# Pairing a minibinder with the exposed strand of a MaoC domain

This site on a MaoC domain protein poses a mixed chemical problem. An exposed strand offers backbone hydrogen bonds, but it lies among acidic side chains and beside a hydrophobic patch. A binder has to cover the nonpolar surface without stripping water from polar groups that it cannot pair with.

Target sequence: MTVYFEDLDEGDVLEFGSYDVTEAEIVEFAERYDPQWFHTQPERAREESHFGDLAASGWHTASMAMRLVVDGHFSEAAALGALGIEKLRWPNPTVPGDSLSVRVEVLETRRSESDPSRGLVTLNHTVTNQDGEVKLEMRPTVMYECRNSE

Starting minibinder, 85 residues: RNFRLRHLGKTPDKSRPLRAVVVVKNDKLVNLYIRYGGNEYQVELPFDDEEAKEIVSEVSREVGLPEKKGAMLRNLARAVKERAR

The predicted pose of the binder on its target:
Amino acid sequence: MTVYFEDLDEGDVLEFGSYDVTEAEIVEFAERYDPQWFHTQPERAREESHFGDLAASGWHTASMAMRLVVDGHFSEAAALGALGIEKLRWPNPTVPGDSLSVRVEVLETRRSESDPSRGLVTLNHTVTNQDGEVKLEMRPTVMYECRNSE
Amino acid sequence: RNFRLRHLGKTPDKSRPLRAVVVVKNDKLVNLYIRYGGNEYQVELPFDDEEAKEIVSEVSREVGLPEKKGAMLRNLARAVKERAR
Repeated sequence: MTVYFEDLDEGDVLEFGSYDVTEAEIVEFAERYDPQWFHTQPERAREESHFGDLAASGWHTASMAMRLVVDGHFSEAAALGALGIEKLRWPNPTVPGDSLSVRVEVLETRRSESDPSRGLVTLNHTVTNQDGEVKLEMRPTVMYECRNSE
Repeated sequence: RNFRLRHLGKTPDKSRPLRAVVVVKNDKLVNLYIRYGGNEYQVELPFDDEEAKEIVSEVSREVGLPEKKGAMLRNLARAVKERAR
């Protein structure tokens, strides 16, 4: 059943997982999109990096978070895309062996004044690993269709 | 009926908005935890989507959750089960 703008209330929280992070996928993503040595060279990263381990690109962490949120929310929502991201933070690196979960909170909802068939929802995604360590905070504003847009 | 809804206790009024947590329990079940209307609940859902859908519908009525919030729970539980396969 499709989730429309009116179905989301400020303060709603959805929390779910998991996404298992492997060394191989960290290297694969980074070789294509962010080929810094601490994202692509596991042995060197463990020995020399200030992270103390191979670390996923921050963009890879955001991509894994997006996959979780798509699977758990957007795939069954009347979402029309994000207008922007108000906040994006990487408090701790994502490393091989992390099992990621996401907490999606509805921070603010408002109906569009210029287009009454649409509403705007500010979400806050918090990604944590199995130990409760925060890997990402991402706060998009997403446009949704209203249920009765006629 | 093939499910058991457990009442875990009361919560502060500020938890009146829905909070739902879904985690895999084992290869046949997921745990659904719900905070709504000042109360906290737990129910186990099977991997069969039609059975899980019926359970969520009945749980939603019992806990006083609007029908559209029940749909959110069902969609979330399905996504978690699909990732576990």

Every complex described here is a computed model, and every outcome is a prediction drawn from those models, not a measurement.

At the start, the binder's second strand pairs with target V13 and E15, while its second helix lies across target L14 and F16. Each design is made from, and compared with, the best so far, which I call the working design.

## The paired strand and its acidic neighbours

The first design combines R19->I and E67->Y. Binder R19, on the pairing strand, rests against target V13 and forms a salt bridge with E15, close to the like charge of target R103. Binder E67, on the helix, only grazes target M1.

The modelled interface deteriorates sharply, and no reliable bound arrangement emerges. Losing the long, charged side chain at 19 may contribute, but its effect cannot be separated from that of the added tyrosine.

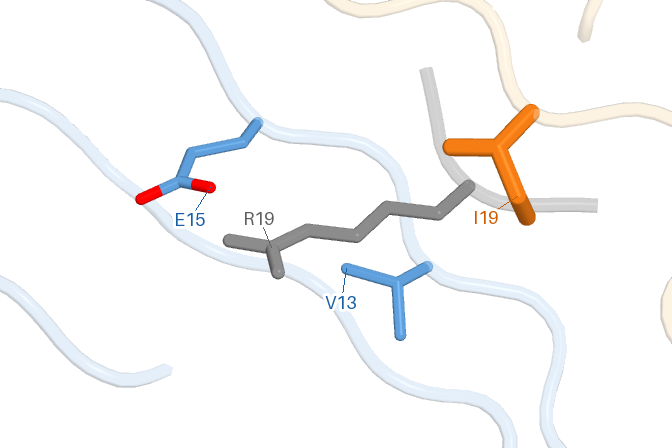
R19->I is laid onto the earlier design's pose, with the old side chain in gray, the new one in orange and target V13 and E15 in blue. Each close-up shows one of several predicted models, with close polar atoms joined by dashes; only those that persist from model to model count as bonds in the text.

K69->Y changes a helix lysine that hydrogen-bonds to the backbone of target D7 and forms salt bridges with target D9 and D12. This design ranks far worse, and its placement on the target is uncertain. A neutral phenol probably cannot stand in for a flexible amine that meets carboxylates and backbone together.

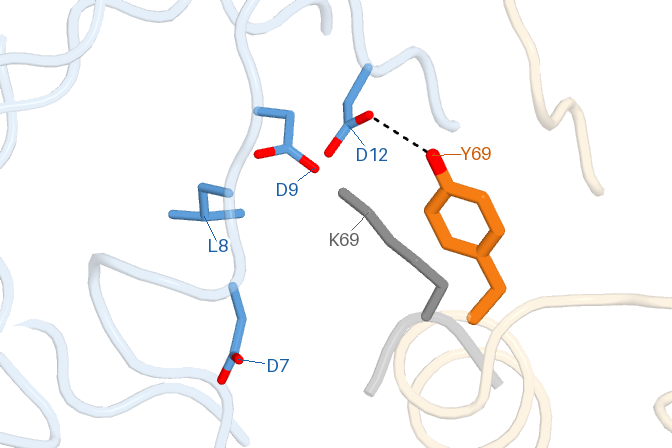
K69->Y is shown with target D7, L8, D9 and D12.

## The helix face and the loop before the strand

L76->P alters the middle of the binder helix, where leucine sits against target L14, F16 and G72. The edit is predicted to destabilize the complex severely, leaving no trustworthy contacts to inspect. Proline lacks the amide hydrogen that a helix needs, so it likely distorts the segment that carries much of the interface.

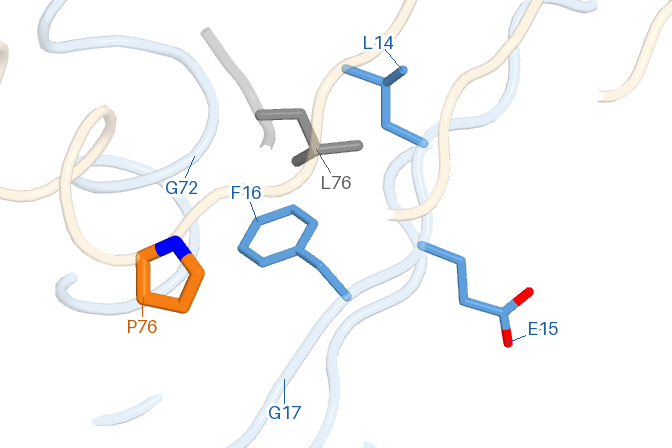
L76->P is overlaid on the earlier design's pose, beside target L14, E15, F16, G17 and G72.

In the binder loop leading into the strand, P17->N replaces a ring that lies against target G11. Predicted affinity is much lower, and the model finds no convincing way to seat the binder. Proline's restricted backbone may hold this loop ready for strand pairing, which the more flexible asparagine would do less well.

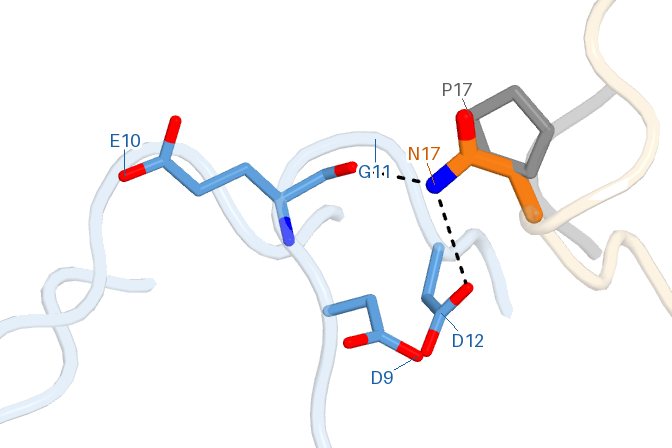
P17->N appears next to target D9, E10, G11 and D12.

R74->L edits a helix arginine that makes only glancing contact with target M1. The design ranks worse and has no dependable docked position. So small a contact does not explain the result, though trading a charged side chain for a greasy one might affect the binder's own fold.

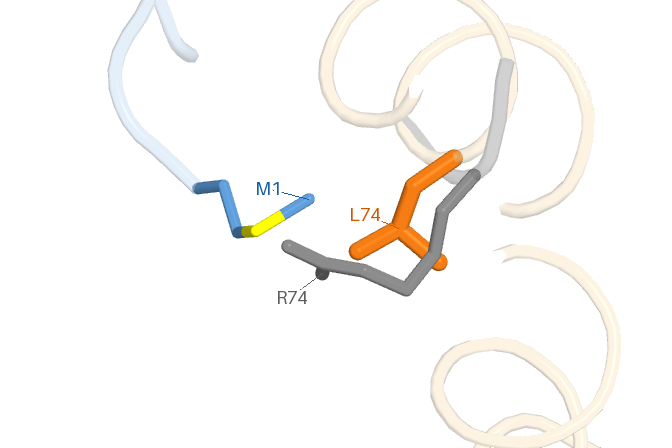
R74->L is shown with target M1.

L76->Y puts an aromatic ring in place of the leucine facing target L14, F16 and G72. The modelled interaction gets much weaker, with no well-defined complex. The helix probably passes too close to the target here to accommodate a large, rigid side chain with a polar tip.

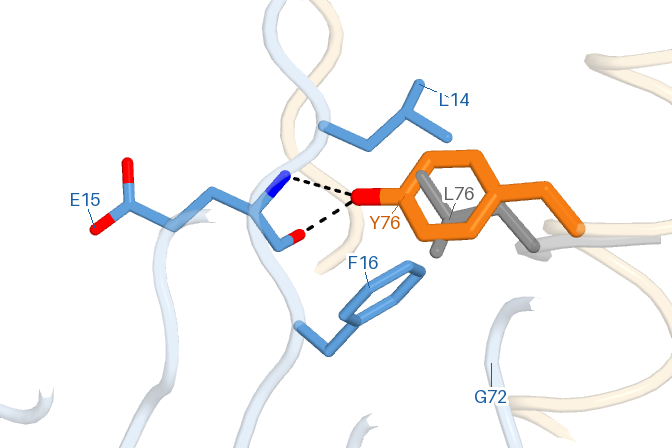
L76->Y is drawn among target L14, E15, F16 and G72.

Another design pairs P17->N with M72->Y. The binder's proline touches target G11, and its methionine leans on target L14. Together the edits rank far worse, and the binding geometry is unresolved. Since P17->N causes a large drop alone, this says little about whether position 72 accepts tyrosine.

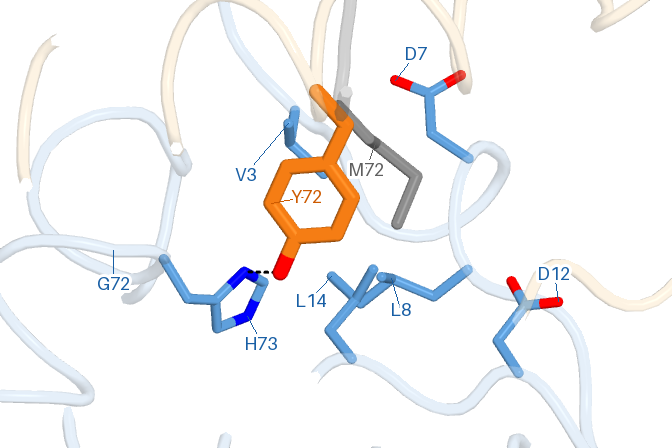
M72->Y is shown with target V3, D7, L8, D12, L14, G72 and H73.

L76->V shortens the binder side chain that meets target L14, F16 and G72. The modelled interface improves greatly, and this becomes the working design.

Valine touches the same target residues, so the gain seems to come from fit. A compact hydrophobic group may let the helix settle more comfortably than leucine or tyrosine does, while keeping the backbone hydrogen bond that proline removes. Elsewhere, binder R19 loses its salt bridge to target E15, which suggests that this pairing is dispensable.

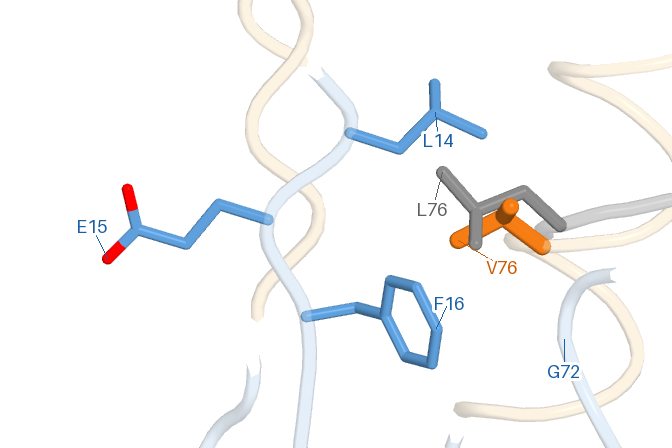
L76->V is pictured against target L14, E15, F16 and G72.

## The ends of the interface

R83->K keeps the positive charge near the end of the binder helix. The arginine hydrogen-bonds to the backbone of target S18, lies against Y19 and forms a salt bridge with D71, with target R67 nearby.

Predicted affinity is far lower. Lysine retains only the salt bridge to target D71. The likely lesson is that charge is just part of the job, since arginine's flat guanidinium group can also donate hydrogen bonds in several directions and offer a broad packing surface.

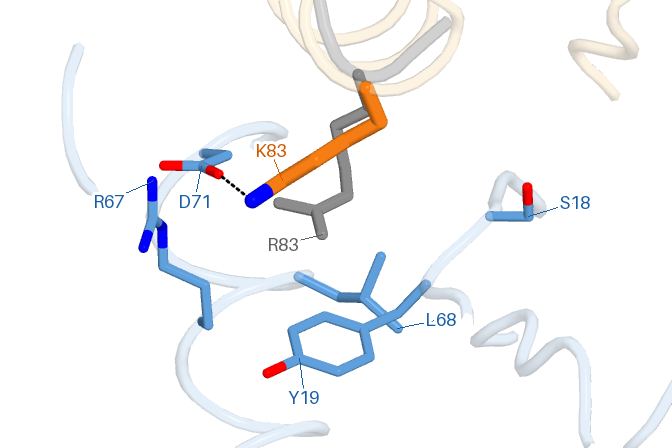
R83->K is shown with target S18, Y19, R67, L68 and D71.

L18->R changes a binder loop residue whose backbone hydrogen-bonds to target D12 and V13. The modelled interface deteriorates badly, and the binder cannot be placed with confidence. Backbone contacts alone do not account for this. Leucine may help position the loop through nonpolar packing that arginine upsets, even with an acidic target residue close by.

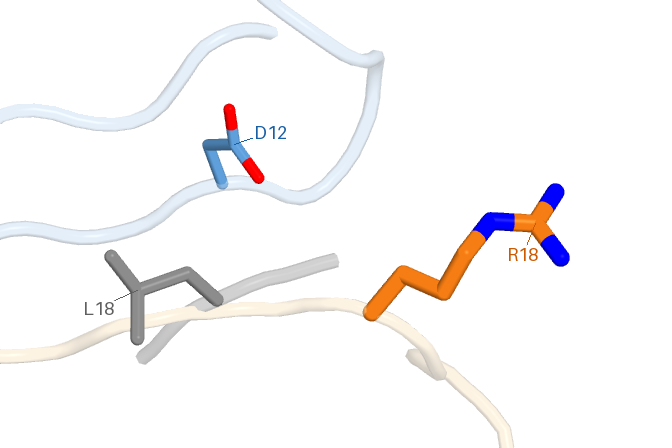
L18->R is laid onto the earlier design's pose near target D12.

## The supporting sheet and the start of the helix

V30->L enlarges a residue on the binder's third strand that has no persistent contact with the target. The design ranks better, so L30 joins V76 in the working design. Leucine makes no lasting target contact either, and any explanation is indirect: it may improve packing within the binder and steady the binding face.

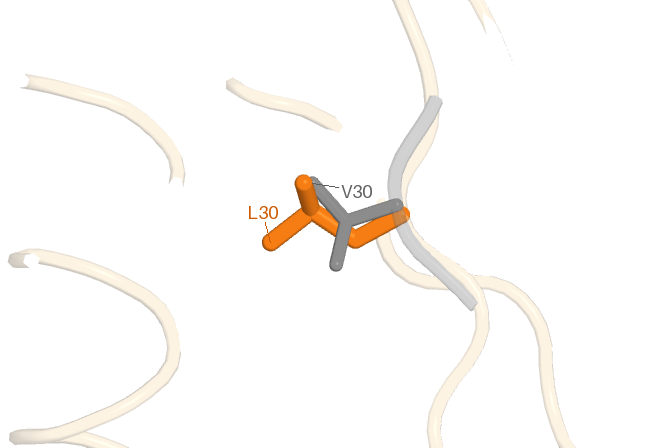
V30->L is shown with no target residue close enough to draw.

K68->A and L73->I come together on the helix. In the working design, binder K68 touches target M1 and D7 and sits near the positive charge of target R147, while binder L73 just brushes target L14. The pair is predicted to stabilize the complex, and both edits are carried forward.

Binder A68 still touches target D7, and binder I73 has no consistent target contact. Relief of repulsion from target R147 is a plausible reason, as is altered packing inside the binder, but neither edit is tested alone.

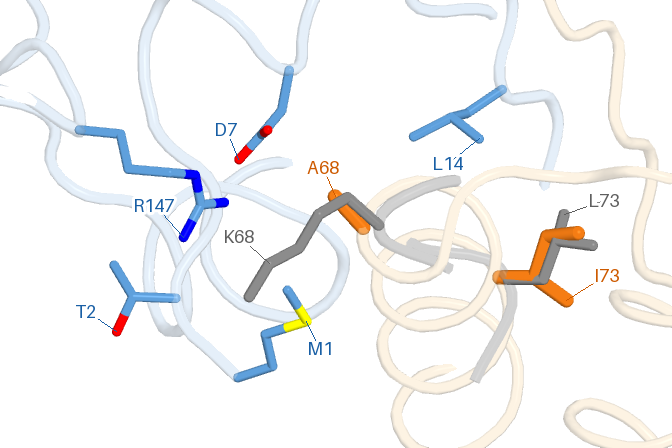
K68->A and L73->I appear with target M1, T2, D7, L14 and R147.

## Side chains along the strand pairing

L18->I swaps in an isomer where the binder backbone bonds to target D12 and V13. Predicted affinity is essentially unchanged, and the working design keeps leucine. Isoleucine preserves the same hydrogen bonds. Set beside the arginine result, this suggests that hydrophobic character matters more here than exact branching.

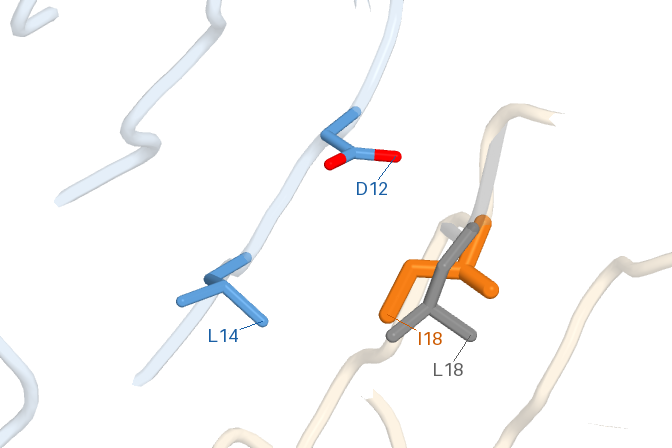
L18->I is drawn beside target D12 and L14.

R19->W replaces the binder arginine that now rests on target V13, near target R103. The modelled interaction gets weaker. Tryptophan keeps the V13 contact and removes the like-charge pairing, so the contacts offer no clear explanation. A flexible polar side chain may suit the neighbourhood of target E15 and R103 better than a hydrophobic one, which would also fit the earlier design containing R19->I.

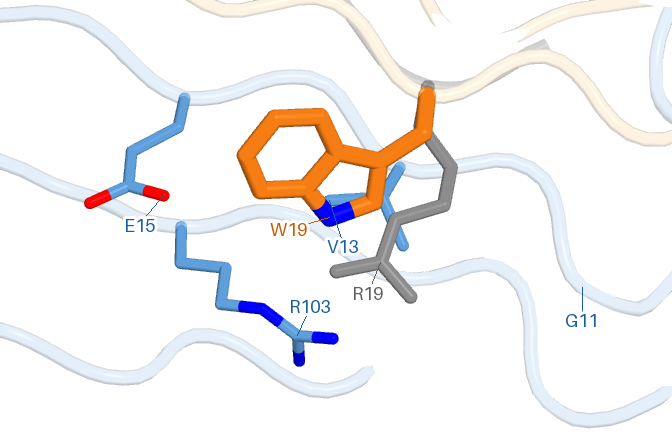
R19->W is shown with target G11, V13, E15 and R103.

## Charges at the helix ends

A68->R and R83->I edit opposite ends of the helix. Binder A68 touches target D7, while binder R83 engages target S18, Y19 and D71. The combination ranks worse.

Binder R68 contacts target D7 without forming a salt bridge, and binder I83 merely rests against target S18. Losing the polar contacts at 83 is a likely cost, although restoring a positive charge at 68 could also contribute.

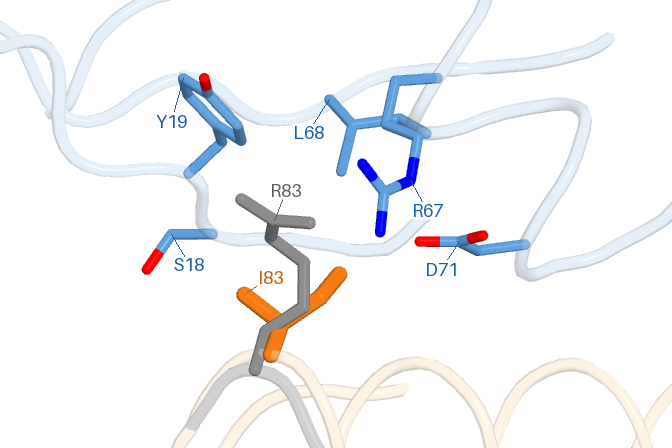
R83->I is pictured with target S18, Y19, R67, L68 and D71.

R83->D reverses the charge of the binder residue that bonds to target S18, lies on Y19 and pairs with D71, near R67. The edit is predicted to destabilize the complex. Aspartate gives up those contacts and puts a negative charge near target D71, and a new contact between binder V80 and target G17 apparently does not compensate.

Every replacement at 83 is consistent with a preference for arginine's combination of shape and charge. The contacts do not explain why lysine gives the larger drop, though it is compared with an earlier working design.

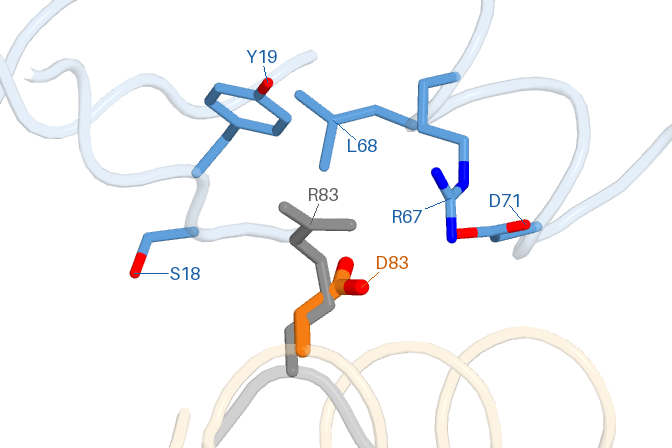
R83->D is shown among target S18, Y19, R67, L68 and D71.

## The interface as a whole

The best design overall carries V30->L, K68->A, L73->I and L76->V. It ranks far better than the start, and its interface is predicted with confidence.

Final sequence: RNFRLRHLGKTPDKSRPLRAVVVVKNDKLLNLYIRYGGNEYQVELPFDDEEAKEIVSEVSREVGLPEAKGAMIRNVARAVKERAR

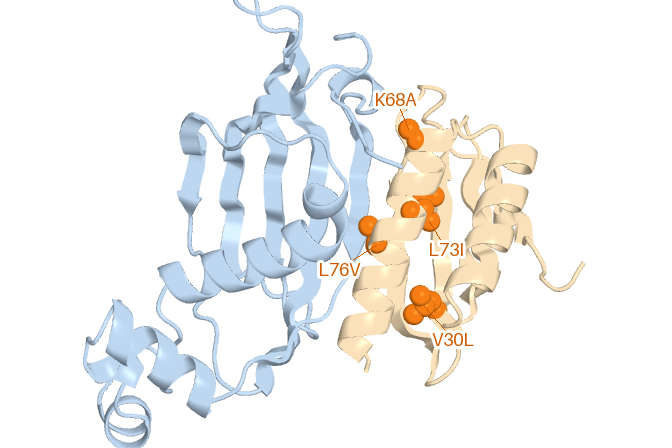
The whole final complex shows the target in pale blue and the binder in pale orange, with side chains that differ from the start as orange spheres.

The predictions favor a binder that extends the target's sheet, using the backbone of binder positions 18, 20 and 22 to pair with target V13 and E15. Among the residues tried, they prefer proline at 17, leucine or isoleucine at 18 and arginine at 19. Beside that strand, binder M72, V76 and V80 cover the target's L14 and F16 patch, with compact valine the clear preference at 76.

Positive charge is favored where it has specific partners: binder K69 against target D9 and D12, and binder R83 against target D71, each also bonding to target backbone. Leucine is favored at binder position 30, away from the contact surface, as is alanine at 68 together with isoleucine at 73. The predictions argue against proline or a bulky ring at 76, asparagine at 17, arginine at 18, tryptophan at 19 and leucine at 74, and against giving up K69 or R83, even when the replacement at 83 keeps the charge.